Substitutions in an antibody Fv against a bacterial PIN family toxin

The target is a putative bacterial toxin-antitoxin system toxin component of the PIN family.

Target sequence: MKVVIDTNVIISAALGSQTCSEVILIAIKNAQIIEPNIVSVELSRFCEKLERKQQSDDKIKKIKNFFAVFLSFCVLKNPKKILNLSTDKPDNLFLSLSLEENAVYVTGDKNALAFAKENKIKATSPVDFMKKNN

Starting Fv, numbered sequentially along each chain: VH: EVQLVESGGGLVQPGGSLRLSCAASGFDLDSPVIHWVRQAPGKGLEWVGWIVDLFKLEDYADSVKGRFTISADTSKNTAYLQMNSLRAEDTAVYYCARMILQPMYWGQGTLVTVSS VL: DIQMTQSPSSLSASVGDRVTITCRASQDIVDGLAWYQQKPGKAPKLLIYSADKLLSGVPSRFSGSGSGTDFTLTISSLQPEDFATYYCQQFARRRVTFGQGTKVEIK

The predicted pose of the binder on its target:
Amino acid sequence: MKVVIDTNVIISAALGSQTCSEVILIAIKNAQIIEPNIVSVELSRFCEKLERKQQSDDKIKKIKNFFAVFLSFCVLKNPKKILNLSTDKPDNLFLSLSLEENAVYVTGDKNALAFAKENKIKATSPVDFMKKNN
Amino acid sequence: EVQLVESGGGLVQPGGSLRLSCAASGFDLDSPVIHWVRQAPGKGLEWVGWIVDLFKLEDYADSVKGRFTISADTSKNTAYLQMNSLRAEDTAVYYCARMILQPMYWGQGTLVTVSS
Amino acid sequence: DIQMTQSPSSLSASVGDRVTITCRASQDIVDGLAWYQQKPGKAPKLLIYSADKLLSGVPSRFSGSGSGTDFTLTISSLQPEDFATYYCQQFARRRVTFGQGTKVEIK
């Protein structure tokens, strides 16, 4: 099984979401995780945001470590063709990669889920991913 | 400077046990994926297993599952490979390696000989 | 587990030769492949990651290509220091596997 995981799912897992953490663990155990290169840029931007908000150094270090470990289990690849299918440009990279690789896109974004359905791109919410793989 | 140093190799009889150590410096073990890889004399590289303490995850090659256990002691910045029920085919140089994005770092290896 | 099959198992070449080593995965690994060089008595050294990305400090005569199941390491002009054993490694799944190795010897 190939999966592409939305950046917000990764961030939510790092912040302590039980559902998103379980998605990450199941994906590491049972799937090939593929991510567009922009995922690492988005994760870095989130860490910079936490630094600007003066979150504790210990908390920021733990979140950075979570991201680094997650990325070590990923195959990083950009899609060859970027579909202009969504008004959210970063979603277009994730959706395009998911289609190209015949991967399941895991996202809590209802607009992305509806869009994927309309275009026959495999997608699921974190909750539904857990139901199918628990 | 990032370094990994293996130790604890030696001669052991079949059925015996041995614990290898992998001392890390220049980074904290609480975050990286730590692998063990072995190479029998004149043979290729064989993955043994990995641990990710942060995710409480570990996995092992089928050839060692149930006999080998990887652990970490973050207070000593050291990872361990506990090898039980050793067999002649476990004779190899054992490397520890860190895999966090690039670049990957390998230790120098420690020789384990399982022989009567 | 994903089997990695290297070809050839060994080869003899002269300085200046173009050398090509192939690696085939038993399943689609996308770009999740690395190439290593190992000299006797030394730990393996990473050359190429993500199929075609050259590690900083590795000479440009090394290149990688491929995606999916078929991958190639090329040395465009073999140098004396390139006589070694080369391994491919998949990292597309949590259970890592290596190819059996290709020994490059002086002719």

All structures and binding changes described here are computed predictions, not measurements.

Design 1. Light R93T seems to help predicted binding. In CDR-L3, the arginine rests against target Q32, which the shorter threonine only grazes. No new contact explains the gain, although a long, charged side chain with no salt bridge may cost more to hold in place than it returns. The substitution is carried forward.

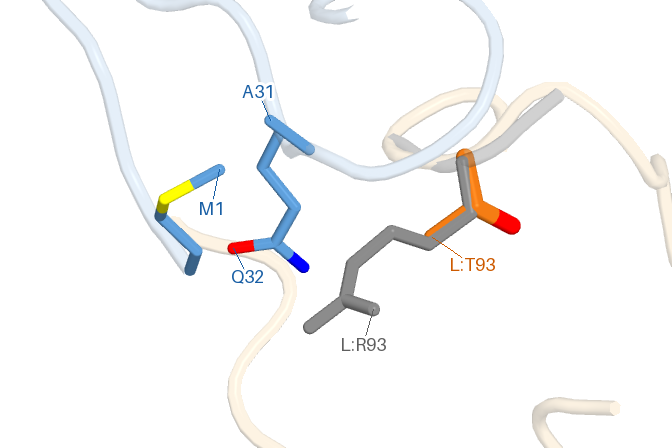
Light R93T near target M1, A31 and Q32, with the old side chain in gray, the new one in orange and target residues in blue. In every panel, a dashed line is a polar contact in that particular model; some don't hold up in repeat predictions, and the text doesn't count them.

Design 2. For the light D31N variant, the computed strength of binding is about unchanged. This CDR-L1 position gives up its negative charge and its packing against target K77, and gains a hydrogen bond to the backbone of target L76. The two interactions may be of similar value. Light D31 is retained.

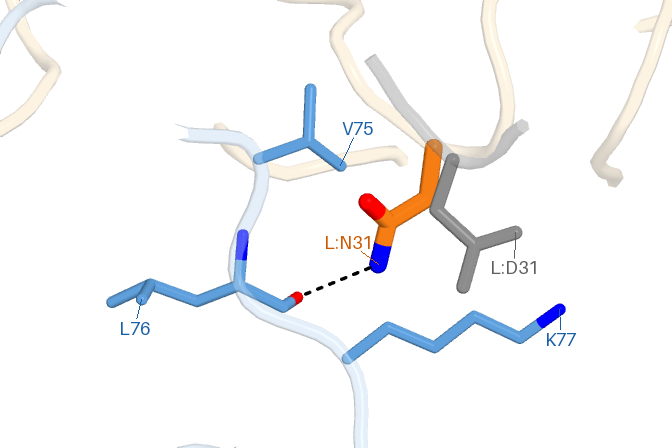
Light D31N near target V75, L76 and K77.

Design 3. With heavy D30E, the predicted affinity stays about where it was. The aspartate in CDR-H1 only brushes target N65, and the glutamate makes no lasting contact. Keeping the same charge at a peripheral position probably changes little. The substitution is not adopted here.

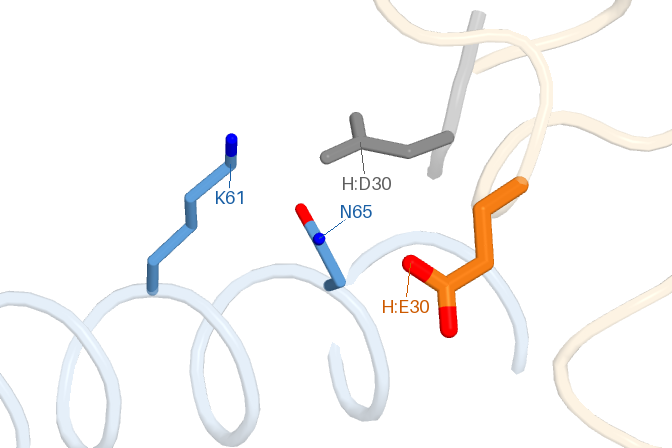
Heavy D30E near target K61 and N65.

Design 4. The light D28E/D31L/S50W variant is predicted to bind less tightly than the best design so far. Light E28 keeps the salt bridge to target K2 and the backbone hydrogen bond to target Q32, and no longer lies near the like charge of target E101. Light L31 contacts target V75 as well as K77, and light W50 in CDR-L2 reaches target L76, where the serine had no steady partner. Light V30 and A92 gain contacts with target Q32, but light V30 loses its packing against target V75 and E101. The larger side chains may displace CDR-L1, though no single substitution can be blamed. None is kept.

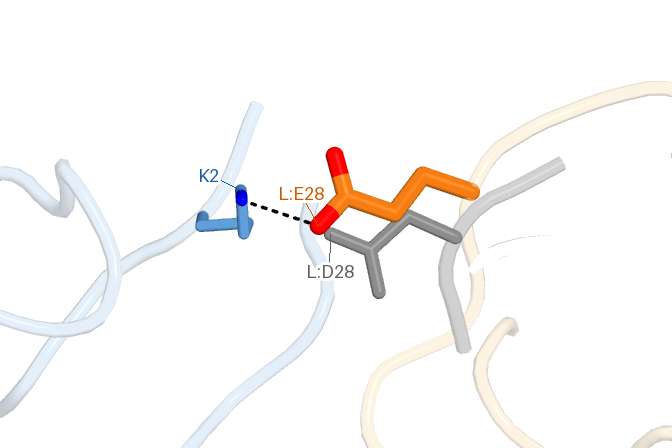
Light D28E beside target K2.

Design 5. Heavy D30E/I100Y together with light V96Y improves modelled binding. In CDR-H3, heavy I100 only skims target S72, whereas the tyrosine forms a hydrogen bond to target N65 and lies against target A68. Light Y96 in CDR-L3 gains a faint contact with target F73, and heavy E30 loses the aspartate's marginal contact with target N65. Elsewhere, heavy S31 gains a hydrogen bond to target N65, and heavy L57 and L101 meet target K29 and A68, respectively. Heavy L54 parts from target F66, and light R94 loses its hydrogen bond to the target K29 backbone. Heavy Y100 plausibly contributes, since its ring and hydroxyl suit a helix face with both nonpolar and polar groups, but its effect is not isolated. All three substitutions are carried forward.

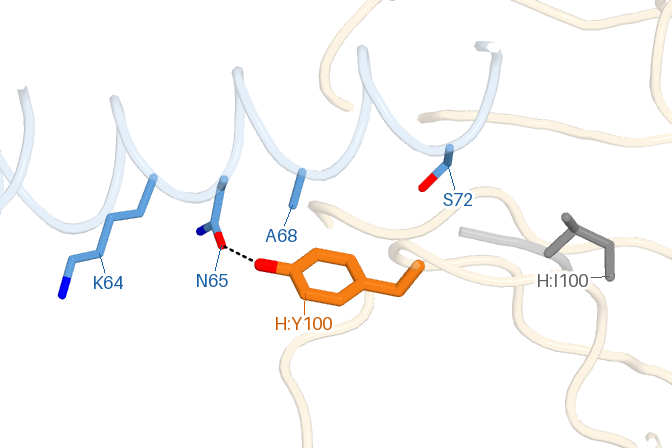
Heavy I100Y near target K64, N65, A68 and S72, with the previous binder superimposed on the new pose.

Design 6. Following light G32I, the binder is expected to hold the target far less tightly. Both glycine and isoleucine at this CDR-L1 position make only slight contact with target V75. Packing is lost between light V30 and target I34 and between heavy M99 and target S72, while light D28 moves away from target E101. These indirect changes suggest that a branched side chain disturbs the loop or its surroundings. Light G32 is retained.

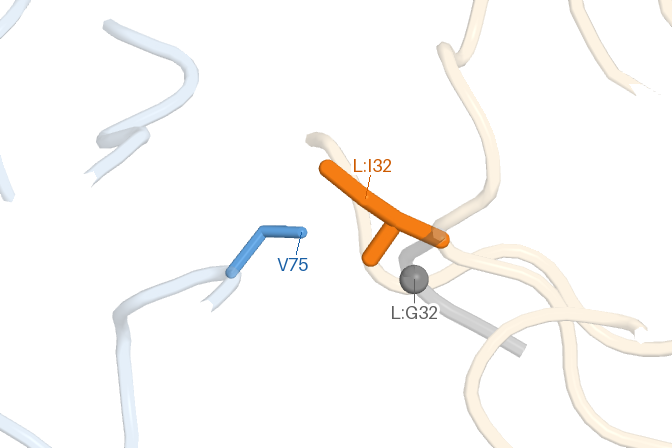
Light G32I beside target V75.

Design 7. Light F91H seems not to matter for predicted binding. Either ring at this CDR-L3 position lightly touches target C74 and V75, so the smaller, more polar histidine may fill much the same role. Heavy V52 loses contact with target F73 without an evident penalty. Light F91 stays.

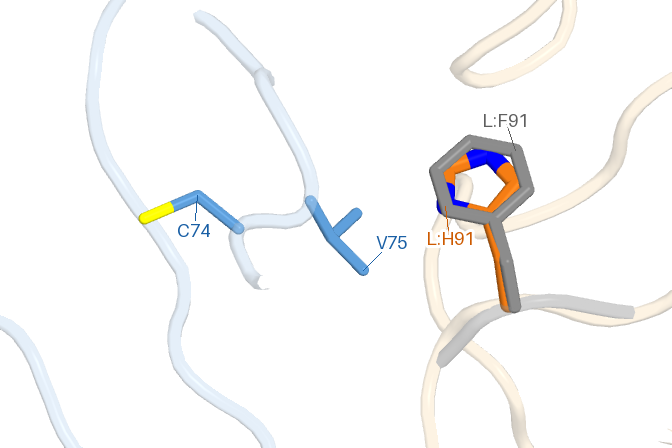
Light F91H near target C74 and V75.

Design 8. For the light G32S variant, the computed strength of binding drops. Serine, like glycine, scarcely reaches target V75. Heavy Q102 gains a hydrogen bond to the target C74 backbone, but heavy S31 loses its bond to target N65, and heavy L57 leaves target I28 and K29. Since a small polar residue is unfavorable as well as a bulky nonpolar one, the position may need glycine's minimal size or backbone freedom. The substitution is discarded.

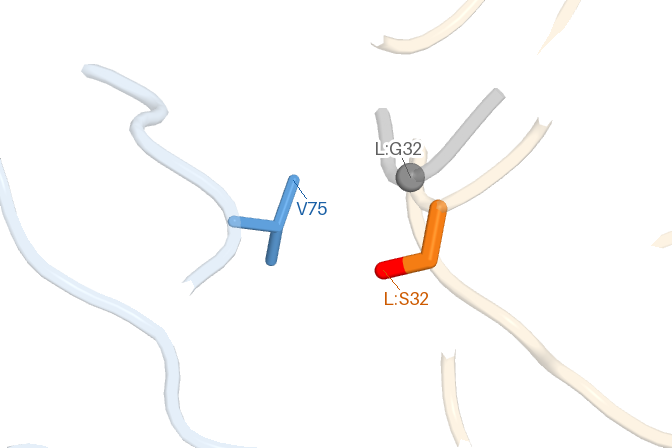
Light G32S beside target V75.

Design 9. With heavy S31I/Y100K and light G32A, the predicted affinity falls sharply. Heavy I31 still lies against target N65 but lacks the hydroxyl to bond with it. Heavy K100 makes no steady contact, giving up the tyrosine's hydrogen bond to target N65 and its packing with target A68. Light A32 sits more closely against target V75 than glycine does, yet heavy L57, M99 and L101 lose packing with target K29, S72 and A68, respectively. Removing both bonds to target N65 and replacing the glycine are each plausible causes, and their shares cannot be separated. None of the three is kept.

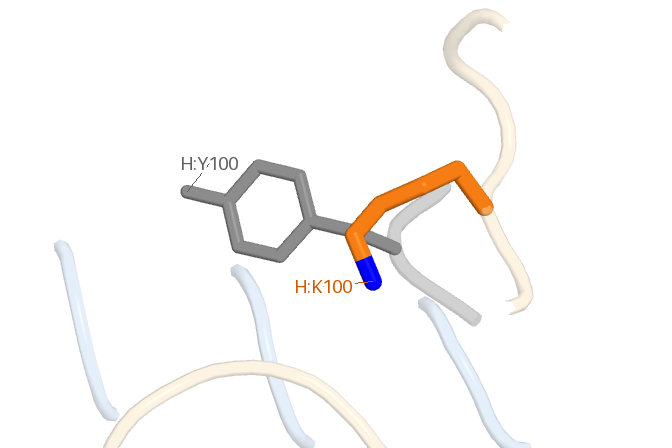
Heavy Y100K, with the previous binder superimposed on the new pose and no target residue near enough to be drawn.

Design 10. The light R94S variant is predicted to bind more tightly than the best design so far. Both residues at this CDR-L3 position contact target I28 and F73, but the arginine forms a hydrogen bond to the backbone of target F73 and the serine to that of target I28. CDR-H2 also engages further: heavy W50 meets target I28, the heavy E58 backbone bonds to target K29, and heavy D59 settles against the same lysine, although heavy L57 loses target L25. Removing a bulky positive side chain near target K29 may let this helix sit closer to both chains. The substitution is carried forward.

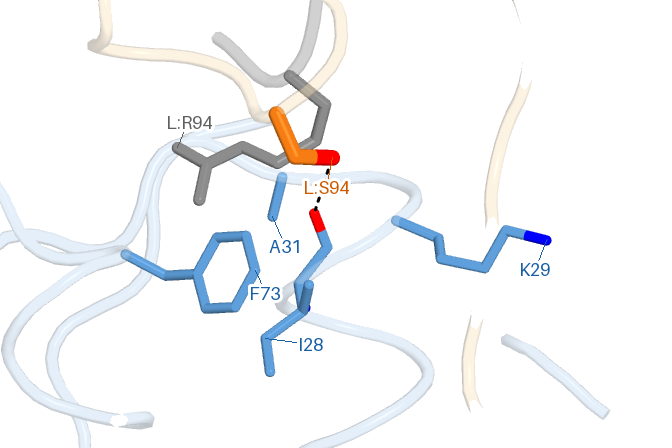
Light R94S near target I28, K29, A31 and F73.

Design 11. Heavy D59T together with light V30A/D31G has no appreciable effect on modelled binding. Heavy T59 only grazes target K29, against which the aspartate packs. Light A30 keeps just a trace of the valine's contacts with target I34, V75, K77 and E101, and light G31 trades packing against target K77 for a glancing contact with target V75. The contacts do not explain why so much trimming is tolerated. The best design so far is unchanged.

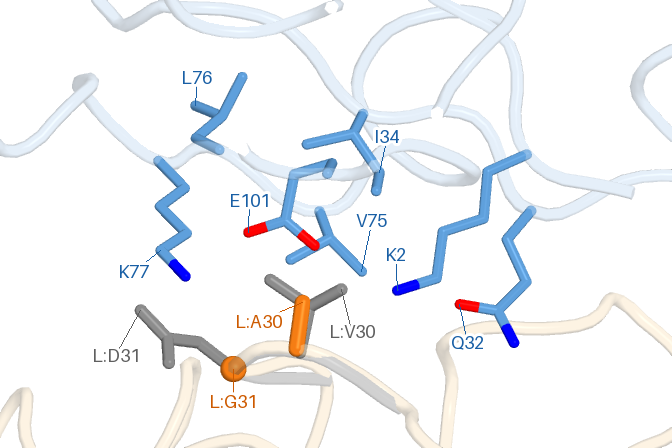
Light V30A/D31G near target K2, Q32, I34, V75, L76, K77 and E101.

Design 12. Following light T93N, the binder is expected to hold the target about as tightly as before. Threonine and asparagine are both small and polar, and each only brushes target A31 and Q32, which probably makes them interchangeable here. Light T93 is retained.

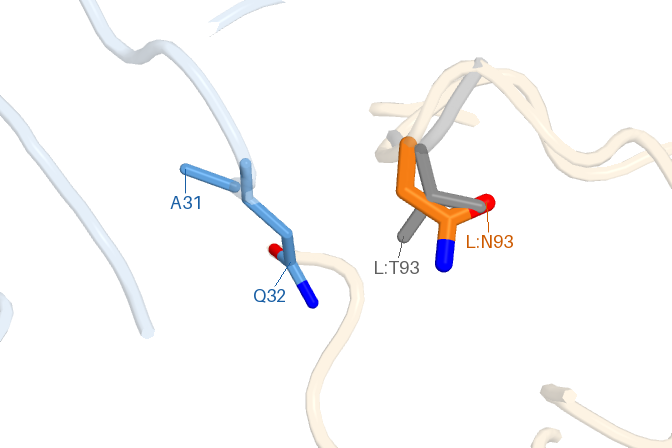
Light T93N near target A31 and Q32.

Design 13. Light G32I, now in a binder carrying light S94, seems to hurt predicted binding severely. This time the isoleucine packs against target V75, which glycine hardly reaches. However, heavy Y100 loses its hydrogen bond to target N65, heavy L57 leaves target I28, and light D28 loses its packing with target K2. Losses across both chains again suggest that a side chain here shifts how the Fv sits. The substitution is discarded.

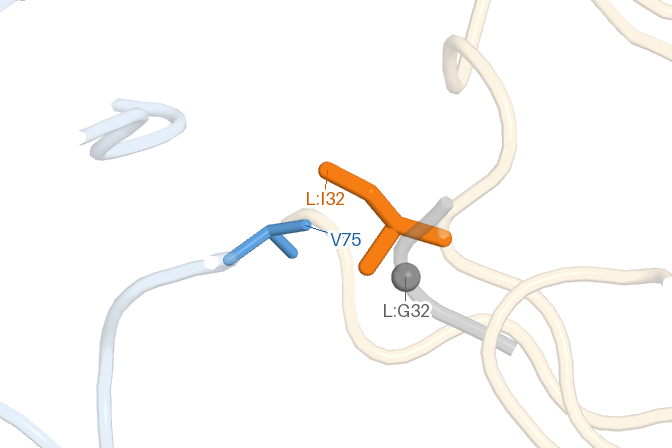
Light G32I beside target V75.

Design 14. For the light T93I variant, the computed strength of binding holds about steady. Isoleucine rests against target Q32, whereas threonine only skims target A31 and Q32. Taken with the arginine and asparagine results, this suggests that closer packing at this position adds little. Light T93 stays.

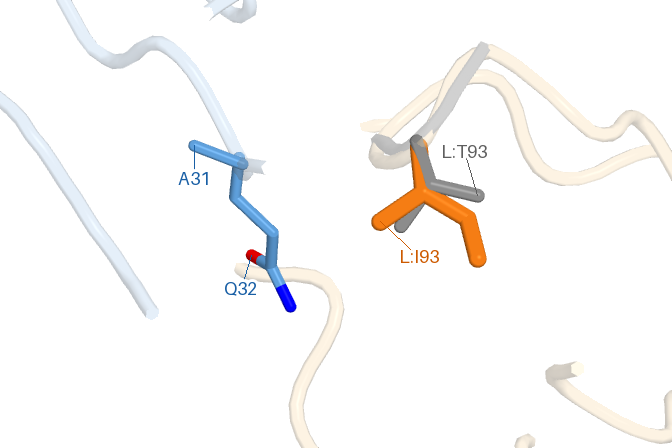
Light T93I near target A31 and Q32.

The best design overall is design 10, which carries heavy D30E/I100Y and light R93T/R94S/V96Y. It is predicted to bind far better than the starting Fv, and its interface is modelled with confidence.

Final sequence: VH: EVQLVESGGGLVQPGGSLRLSCAASGFDLESPVIHWVRQAPGKGLEWVGWIVDLFKLEDYADSVKGRFTISADTSKNTAYLQMNSLRAEDTAVYYCARMYLQPMYWGQGTLVTVSS VL: DIQMTQSPSSLSASVGDRVTITCRASQDIVDGLAWYQQKPGKAPKLLIYSADKLLSGVPSRFSGSGSGTDFTLTISSLQPEDFATYYCQQFATSRYTFGQGTKVEIK

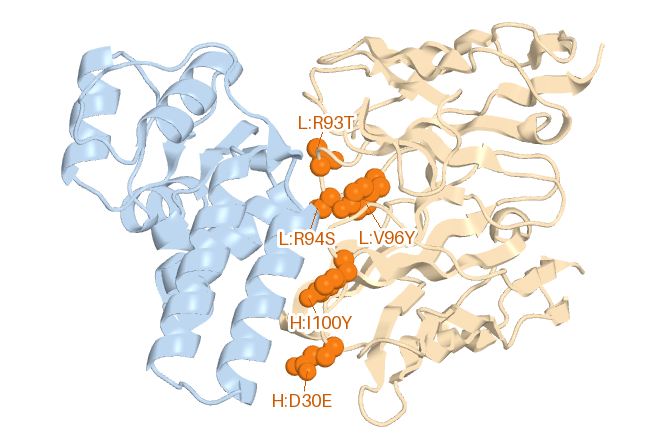
The final complex, with the target in pale blue, the binder in pale orange and the side chains that differ from the start as orange spheres.

The predictions favor a binder that covers the target's hydrophobic helical surface at L25, I28, F66, V69 and F73 with aromatic and aliphatic side chains. Heavy V33, W50, V52, L54, F55 and L57 do this, while heavy M99 and L101 extend the cover to target A68, L71 and S72. These roles are inferred from contacts, as none of the positions is varied. At the edges, acidic heavy D28 and light D28 pair with target K61 and K2, respectively.

The favored designs offer target N65 hydrogen bonds from serine at heavy 31 and tyrosine at heavy 100, although both positions are tested only in combinations. In CDR-L3, the predictions prefer uncharged residues to arginine: serine at light 94, and threonine, asparagine or isoleucine at light 93. Above all, they favor keeping glycine at light 32 and avoiding added bulk that gains a local contact while loosening the rest of the interface.